The chemical problem at this site was how to cover a mixed surface, where greasy and aromatic side chains from a helix and a neighbouring strand lie among polar and charged ones. The target was a thioredoxin family protein from an unclassified Paenibacillus, and the binder was a helical miniprotein of 69 residues. Every structure and outcome here was predicted by a model, and none was measured.

Target sequence: MPQENEHFLHEINSVDEIEGFLKKHQFCLLYVSRPECTVCHAILPKLLIMLESYPQIYVGHINASRVEQVAERFLVFSVPTIMIFIDGKEYLRTDRFVRLEQLSEQVNSMYNFLFS

Starting binder sequence: SEREEVRALMKDAFYYYFFNLRYGNRELAAMFETILSLAEGGAASDRELIRMLREFLRRARAFERRVRQ

The two are predicted to dock like this:
Amino acid sequence: MPQENEHFLHEINSVDEIEGFLKKHQFCLLYVSRPECTVCHAILPKLLIMLESYPQIYVGHINASRVEQVAERFLVFSVPTIMIFIDGKEYLRTDRFVRLEQLSEQVNSMYNFLFS
Amino acid sequence: SEREEVRALMKDAFYYYFFNLRYGNRELAAMFETILSLAEGGAASDRELIRMLREFLRRARAFERRVRQ
Repeated sequence: MPQENEHFLHEINSVDEIEGFLKKHQFCLLYVSRPECTVCHAILPKLLIMLESYPQIYVGHINASRVEQVAERFLVFSVPTIMIFIDGKEYLRTDRFVRLEQLSEQVNSMYNFLFS
Repeated sequence: SEREEVRALMKDAFYYYFFNLRYGNRELAAMFETILSLAEGGAASDRELIRMLREFLRRARAFERRVRQ
């Protein structure tokens, strides 16, 4: 299925790049995964579809097997982990049990207030 | 402007709203939900929203200090 992504998706390859990403963009979502994580593979496409409604949310993908220090810097000890940052500050995080409908509602309220 | 101040205060208030939900302070979370409803519905002036948001933040910051001790 072709992806008509108007959304920015960024592969992030170090903790320094994470820090730069969070400084550069006001509203960020970080998605932390591992290549062998079947659940991560299943959730990410659904998450990206949900985020198509929010073009000012910047999405960073982090492979925890490649960026091992994400665990200590952001206290990420399981995958997937989804973290939402506004102005560099973590507002919420969720995990493999994410309810995408609930996350969408939370994101929608914040987004509309910040950008409307 | 008052509108810009509402926006800044609401951003902070969203942070504490999620904090209150996480740590089980339903009373403070409900206070924010009322403020958000009034803001989204246009039922309160910007000056009124600022007043409500400042009181919410005062209480939420005090709660955060208690949780983090």

In the starting model, the binder's first helix made most of the interface. Its M10, F14 and F18 lay along the target helix bearing Q106, S109, M110 and F113, while its K11 and Y15 faced the stretch of target from I86 to Y91. Binder R7 reached the end of the target chain, and A39 leaned in from the binder's second helix. All mutations below were in the binder, and each variant was compared with the current lead, initially this starting design.

The first variant was D12E, in the first helix, where the aspartate only grazed target Y91. Basically, D12E pushed predicted binding nowhere, and it was not kept. The glutamate grazed Y91 too, while binder K11 stopped resting against target D87 and binder R22 came near the like-charged target R93. A slightly longer acid probably mattered little at the rim of the interface.

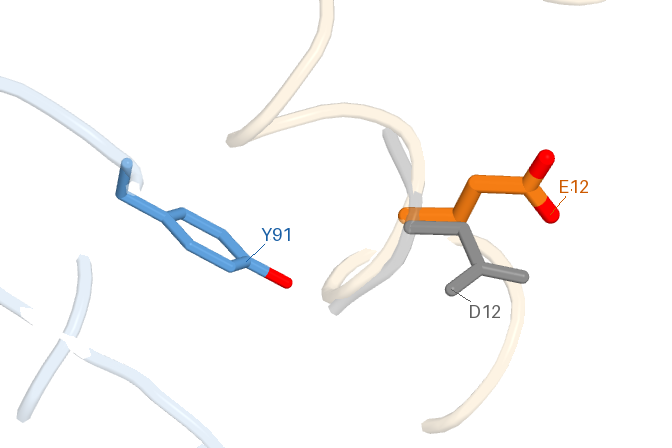
D12E beside target Y91, with the old side chain in gray, the new one in orange and the target in blue. Throughout, dashed lines are the polar contacts of just the one model drawn; the text follows the consensus of the predictions, so the two can differ.

F14M replaced a first-helix ring nestled among target Y91, S109, M110 and F113. With F14M, the modelled complex seemed far more loosely bound. The binder could no longer be placed reliably. Methionine is also hydrophobic, so the likely loss was the broad, rigid face that phenylalanine offered to its aromatic neighbours.

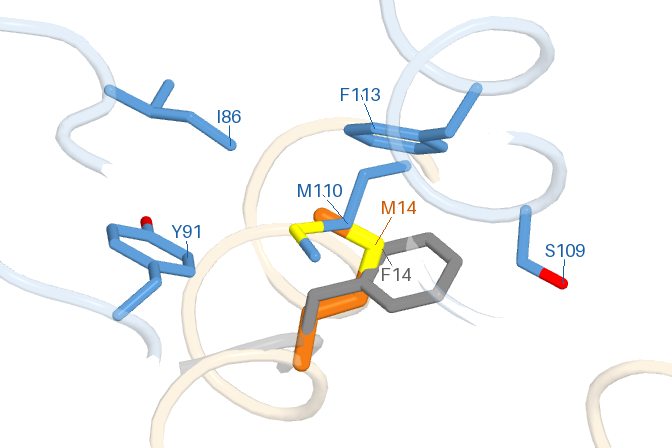
F14M among target I86, Y91, S109, M110 and F113.

M10Y+D12R+F14Y+F18V altered much of the first helix. M10 had rested on target F113, D12 had skimmed Y91, F14 had bridged Y91 and the target helix, and F18 had met L92, Q106 and M110. With these mutations present, the binder's hold was predicted to loosen greatly. No dependable arrangement emerged, and the loss could not be assigned to any one change.

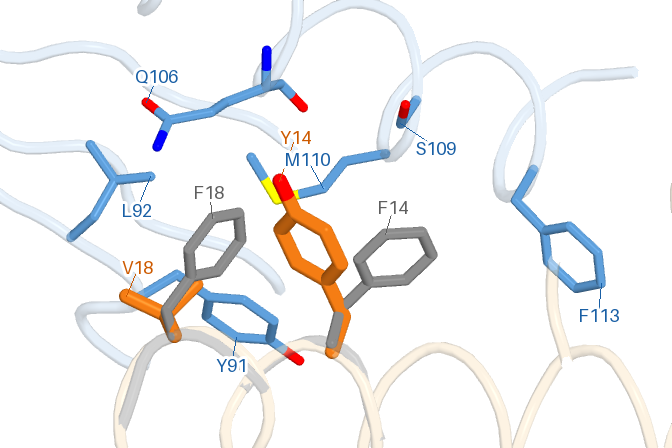
F14Y and F18V overlaid on the earlier design's pose, with target Y91, L92, Q106, S109, M110 and F113.

F14V put a short, branched side chain in place of the ring between target Y91, S109, M110 and F113. This variant was predicted to bind far less tightly than the current lead. Its position on the target was uncertain. Valine has less reach than methionine and suits a helix poorly, and the two results together suggested that hydrophobicity alone could not replace the ring.

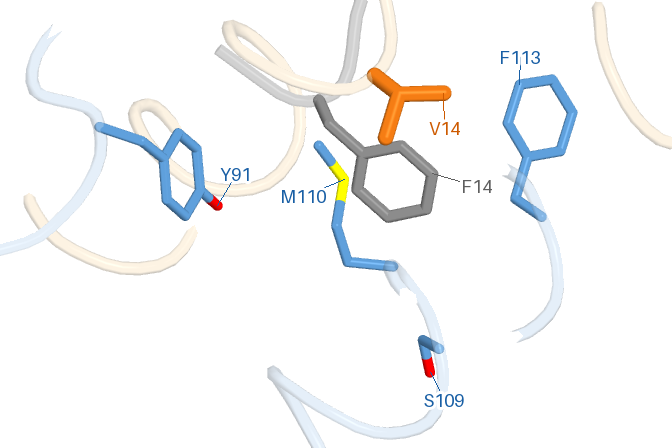
F14V with target Y91, S109, M110 and F113.

R7K exchanged one positive side chain for another early in the first helix, where the arginine hydrogen-bonded to the backbone of target S116. In the prediction, R7K left binding essentially where it was, and the starting design remained the lead. Lysine made the same hydrogen bond, though binder K11 no longer lay against target D87. Either long, basic donor apparently could serve here.

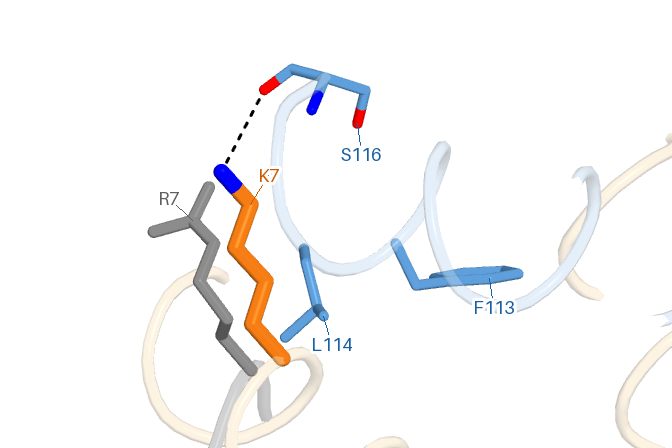
R7K near target F113, L114 and S116.

F18L removed the ring one helical turn beyond F14, which had pressed against target L92, Q106 and M110. With F18L, the computed complex seemed much more loosely bound. The model found no convincing placement. Leucine is hydrophobic and favours helices, but it was probably too small to span the gap between the target's strand and helix.

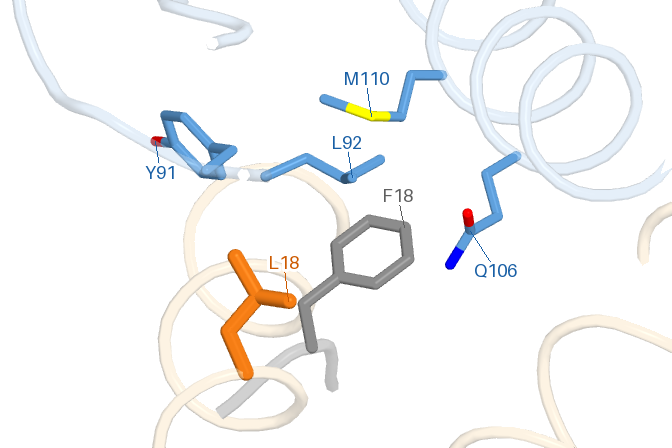
F18L with target Y91, L92, Q106 and M110.

L21K introduced a charge farther along the first helix, at a leucine with no persistent contact with the target. Provided L21K was present, the binder's hold was expected to tighten, and this variant became the current lead. The lysine brushed target Q106, while binder Y15 lost its contact with target E90. So light a touch hardly explained the gain, although an exposed edge beside a glutamine may suit lysine better than leucine.

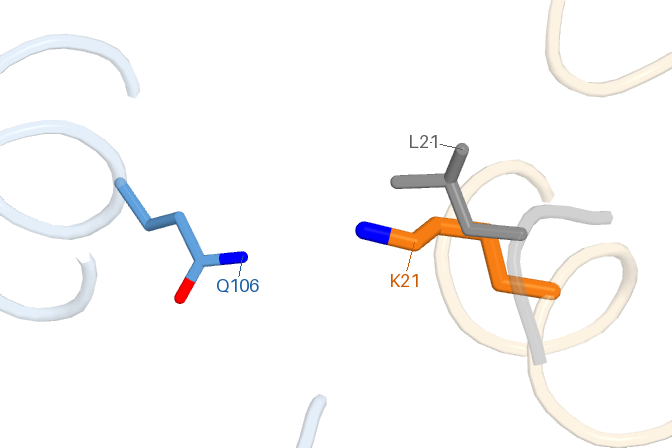
L21K beside target Q106.

R7K+N20S+A43R+E55D was built on that lead, in which R7 lay against target F113 and L114. N20 in the first helix, A43 in a loop and E55 in the third helix had no lasting contact with the target. The variant was predicted to bind more tightly than the current lead and replaced it, so these mutations were carried forward along with L21K. K7 hydrogen-bonded to the backbone of target S116, and the other new residues stayed clear of the target. R7K alone had been neutral in the starting design, so no single mutation could take the credit.

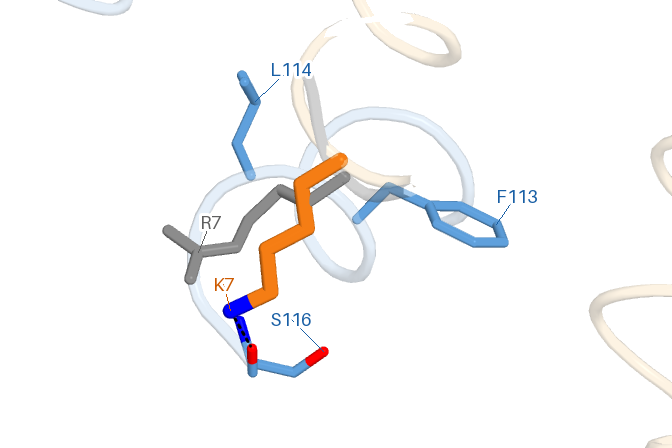
R7K with target F113, L114 and S116.

A30S added a hydroxyl in the second helix, where the alanine did not engage the target. Basically, A30S moved predicted binding neither up nor down, and it was set aside. The serine did not engage the target either, and so small a change away from the interface was presumably easy to accommodate.

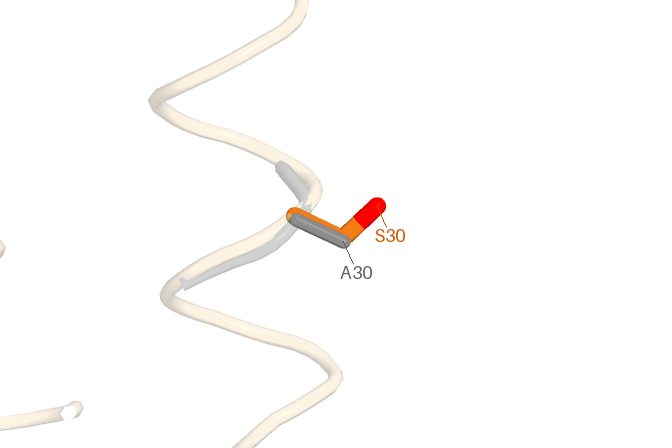
A30S, with no target residue close enough to be drawn.

D12Y+Y15L+F18L+A39I came next. In the current lead, D12 skimmed target Y91, Y15 lay along K89, E90 and Y91, F18 met Y91, L92, Q106 and M110, and A39 touched F113. With these mutations, the modelled complex seemed far more loosely bound. Its geometry was left unresolved. F18L had already been costly by itself and might have sufficed, leaving the effects of the others unknown.

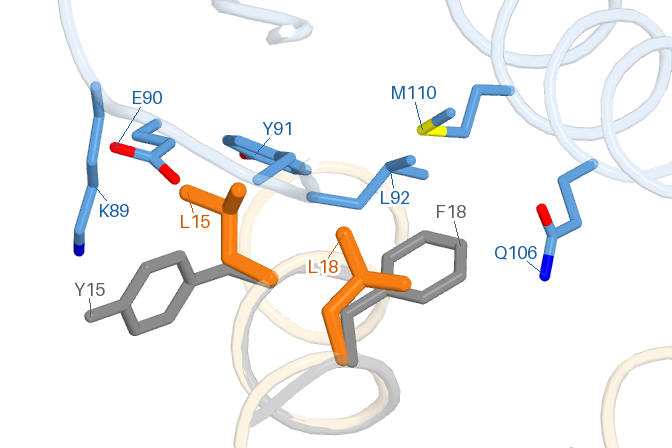
F18L and Y15L overlaid on the earlier design's pose, with target K89, E90, Y91, L92, Q106 and M110.

K7M+D12W+F18W+A39I brought in hydrophobic bulk. K7 had bonded to the backbone of target S116, D12 had grazed Y91, F18 had covered the patch around L92 and M110, and A39 had sat against F113. With this set present, the binder's hold was predicted to loosen sharply. No trustworthy complex was obtained. Methionine could not donate the lysine's hydrogen bond, and the larger residues may have crowded the interface, but these effects were not separated.

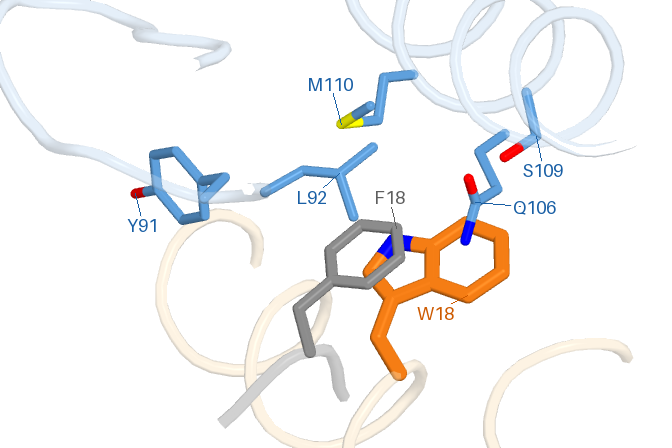
F18W with target Y91, L92, Q106, S109 and M110.

Y15M replaced the first-helix tyrosine lying along target K89, E90 and Y91. The Y15M variant was computed to bind much less tightly than the current lead. The model could not settle on how it docked. A flat ring with a polar tip probably suited this partly charged strand, where it could cover the hydrocarbon stems of the side chains and still face water.

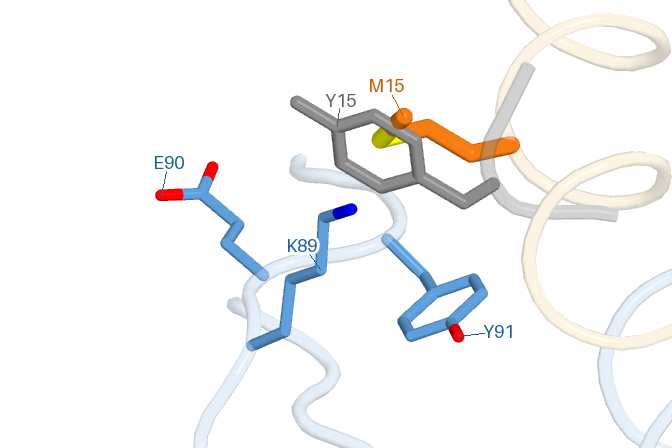
Y15M against target K89, E90 and Y91.

R3H+K7D+Y15H+E40D touched both interface helices. R3 had brushed target F113, K7 had bonded to S116, and Y15 had lined K89 through Y91. E40, in the second helix, had hydrogen-bonded to target S109 and leaned on F113. Together the mutations pushed predicted binding far downward. There was no reliable placement to inspect. The reversed charge at position 7, the smaller ring at 15 and the shorter acid at 40 were all plausible causes.

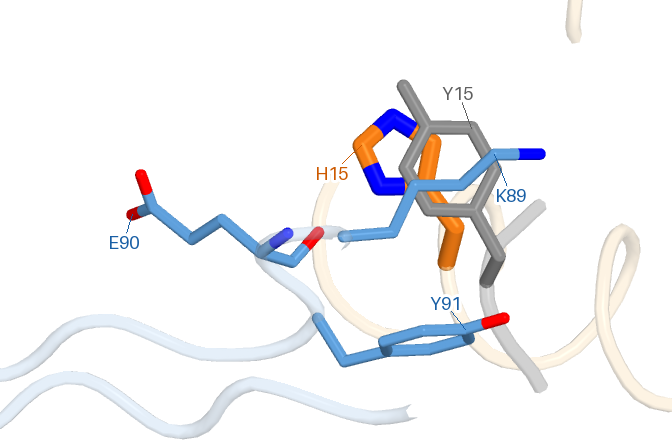
Y15H against target K89, E90 and Y91.

F18V was then tried alone, shortening the side chain that met target Y91, L92, Q106 and M110. With F18V, the predicted complex seemed far more loosely bound. The binder's location was again in doubt. Like leucine, valine probably left this broad patch underfilled.

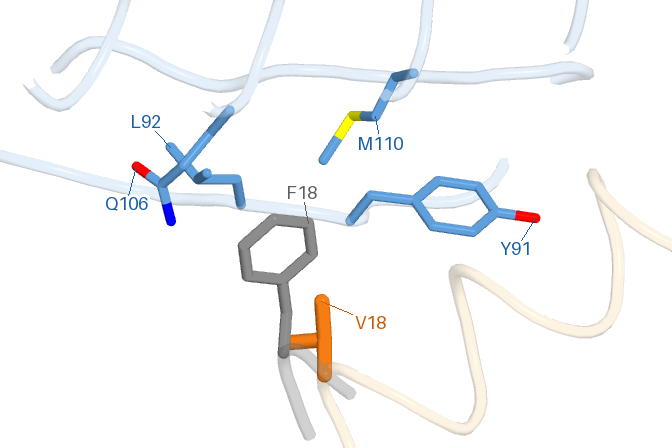
F18V with target Y91, L92, Q106 and M110.

R3W+M10Y+F14Y+F18L ran along the binding face of the first helix. R3 had grazed target F113 and M10 had rested on it, F14 had sat among Y91, S109, M110 and F113, and F18 had reached Y91, L92, Q106 and M110. Given these mutations, the binder's hold was expected to loosen greatly. No credible docking resulted. Because F18L was included, the variant said little about whether the new aromatic residues were tolerable.

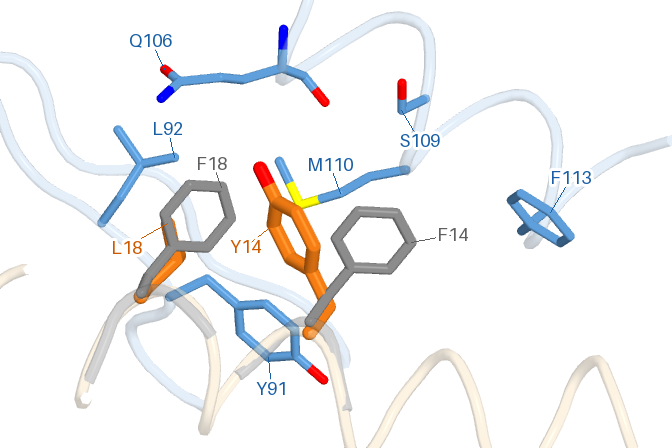
F14Y and F18L overlaid on the earlier design's pose, with target Y91, L92, Q106, S109, M110 and F113.

K11Y replaced a first-helix lysine that lay against target I86 and L114, formed a salt bridge with D87, and hydrogen-bonded through its backbone to Y91. This variant was predicted to bind far less tightly than the current lead. It could not be positioned with any certainty. Tyrosine gave up the charge and added a long, rigid ring, and that ring may not have fitted where a flexible chain had.

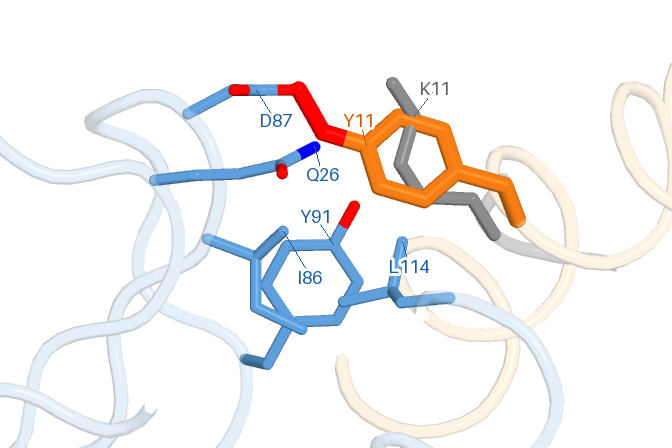
K11Y with target Q26, I86, D87, Y91 and L114.

F18L was revisited in the current lead, where the ring contacted target Y91, L92, Q106 and M110. Here F18L pushed predicted binding steeply downward, just as it had in the starting design. Again the complex was poorly defined. The gains made elsewhere apparently could not make up for losing the ring.

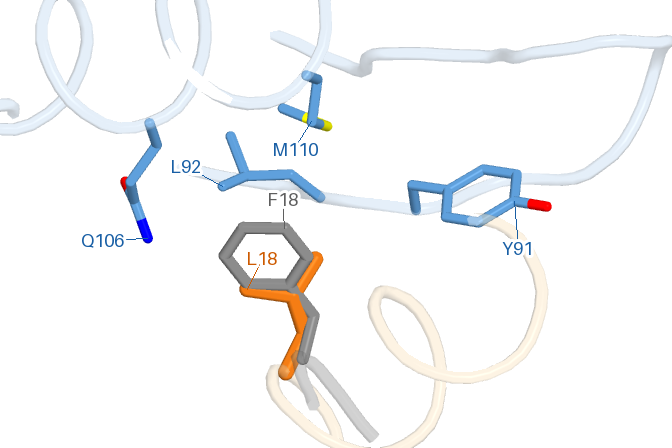
F18L in the current lead, with target Y91, L92, Q106 and M110.

K11I returned to the lysine that paired with target D87, lay against I86 and L114, and made a backbone hydrogen bond to Y91. With K11I, the modelled complex seemed more tightly bound, and this variant became the current lead. Isoleucine gave up D87 and I86 but kept the backbone hydrogen bond, and its side chain settled against Y91, M110 and L114. Compact hydrophobic packing seemed to be worth more than the salt bridge, which suggested that the trouble with tyrosine had been its shape or hydroxyl more than the missing charge.

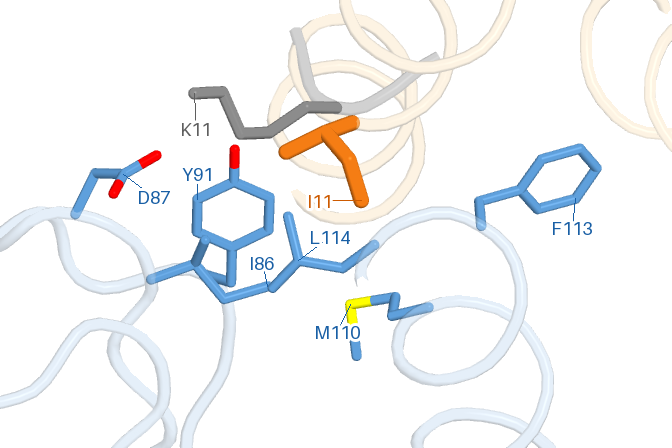
K11I with target I86, D87, Y91, M110, F113 and L114.

E40I replaced the second-helix glutamate that hydrogen-bonded to target S109 and leaned on F113. With E40I present, the binder's hold was predicted to loosen greatly, so the lead stood. Isoleucine made no lasting contact with the target. Binder L36 and A39 also lost target F113, and binder K7 lost its hydrogen bond to S116. The glutamate's reach and polar tip had probably helped to hold the second helix against the target.

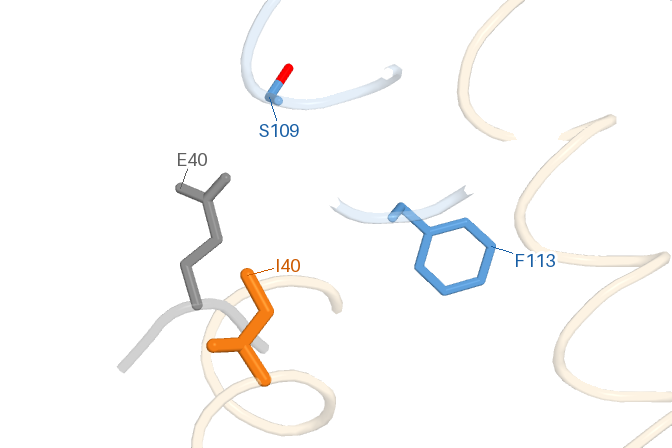
E40I near target S109 and F113.

The best design overall was the K11I variant, which carried R7K+K11I+N20S+L21K+A43R+E55D relative to the start. It was predicted to bind far better than the starting design, and its interface was modelled with confidence.

Final binder sequence: SEREEVKALMIDAFYYYFFSKRYGNRELAAMFETILSLAEGGRASDRELIRMLRDFLRRARAFERRVRQ

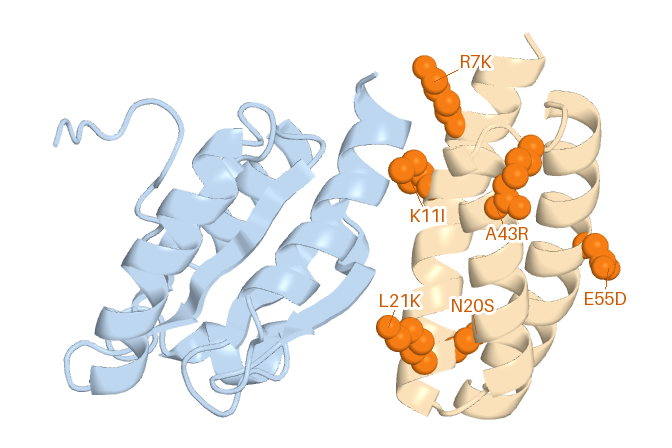
The whole final complex, with the target in pale blue, the binder in pale orange and the side chains that differ from the start as orange spheres.

For this target, the predictions favoured a row of aromatic side chains on the binder's first helix. F14 sat among target Y91, S109, M110 and F113, F18 covered Y91, L92, Q106 and M110, and Y15 lay along K89, E90 and Y91. Every non-aromatic replacement tried singly at these positions was heavily disfavoured. Alternative rings appeared only in combinations, all predicted to bind poorly, so their individual effects remained unknown. At binder position 11, the predictions preferred a compact hydrophobic residue against target Y91, M110 and L114, even at the cost of a salt bridge, and argued against tyrosine.

Around that core, the favoured design enclosed target F113 with binder M10, L36, A39 and E40. It kept a long hydrogen-bonding side chain at position 40 for target S109, where isoleucine was best avoided, and a basic donor at position 7 for the backbone of target S116. Lysine was preferred to leucine at binder position 21 on the rim, while conservative changes at positions 12 and 30 made little predicted difference.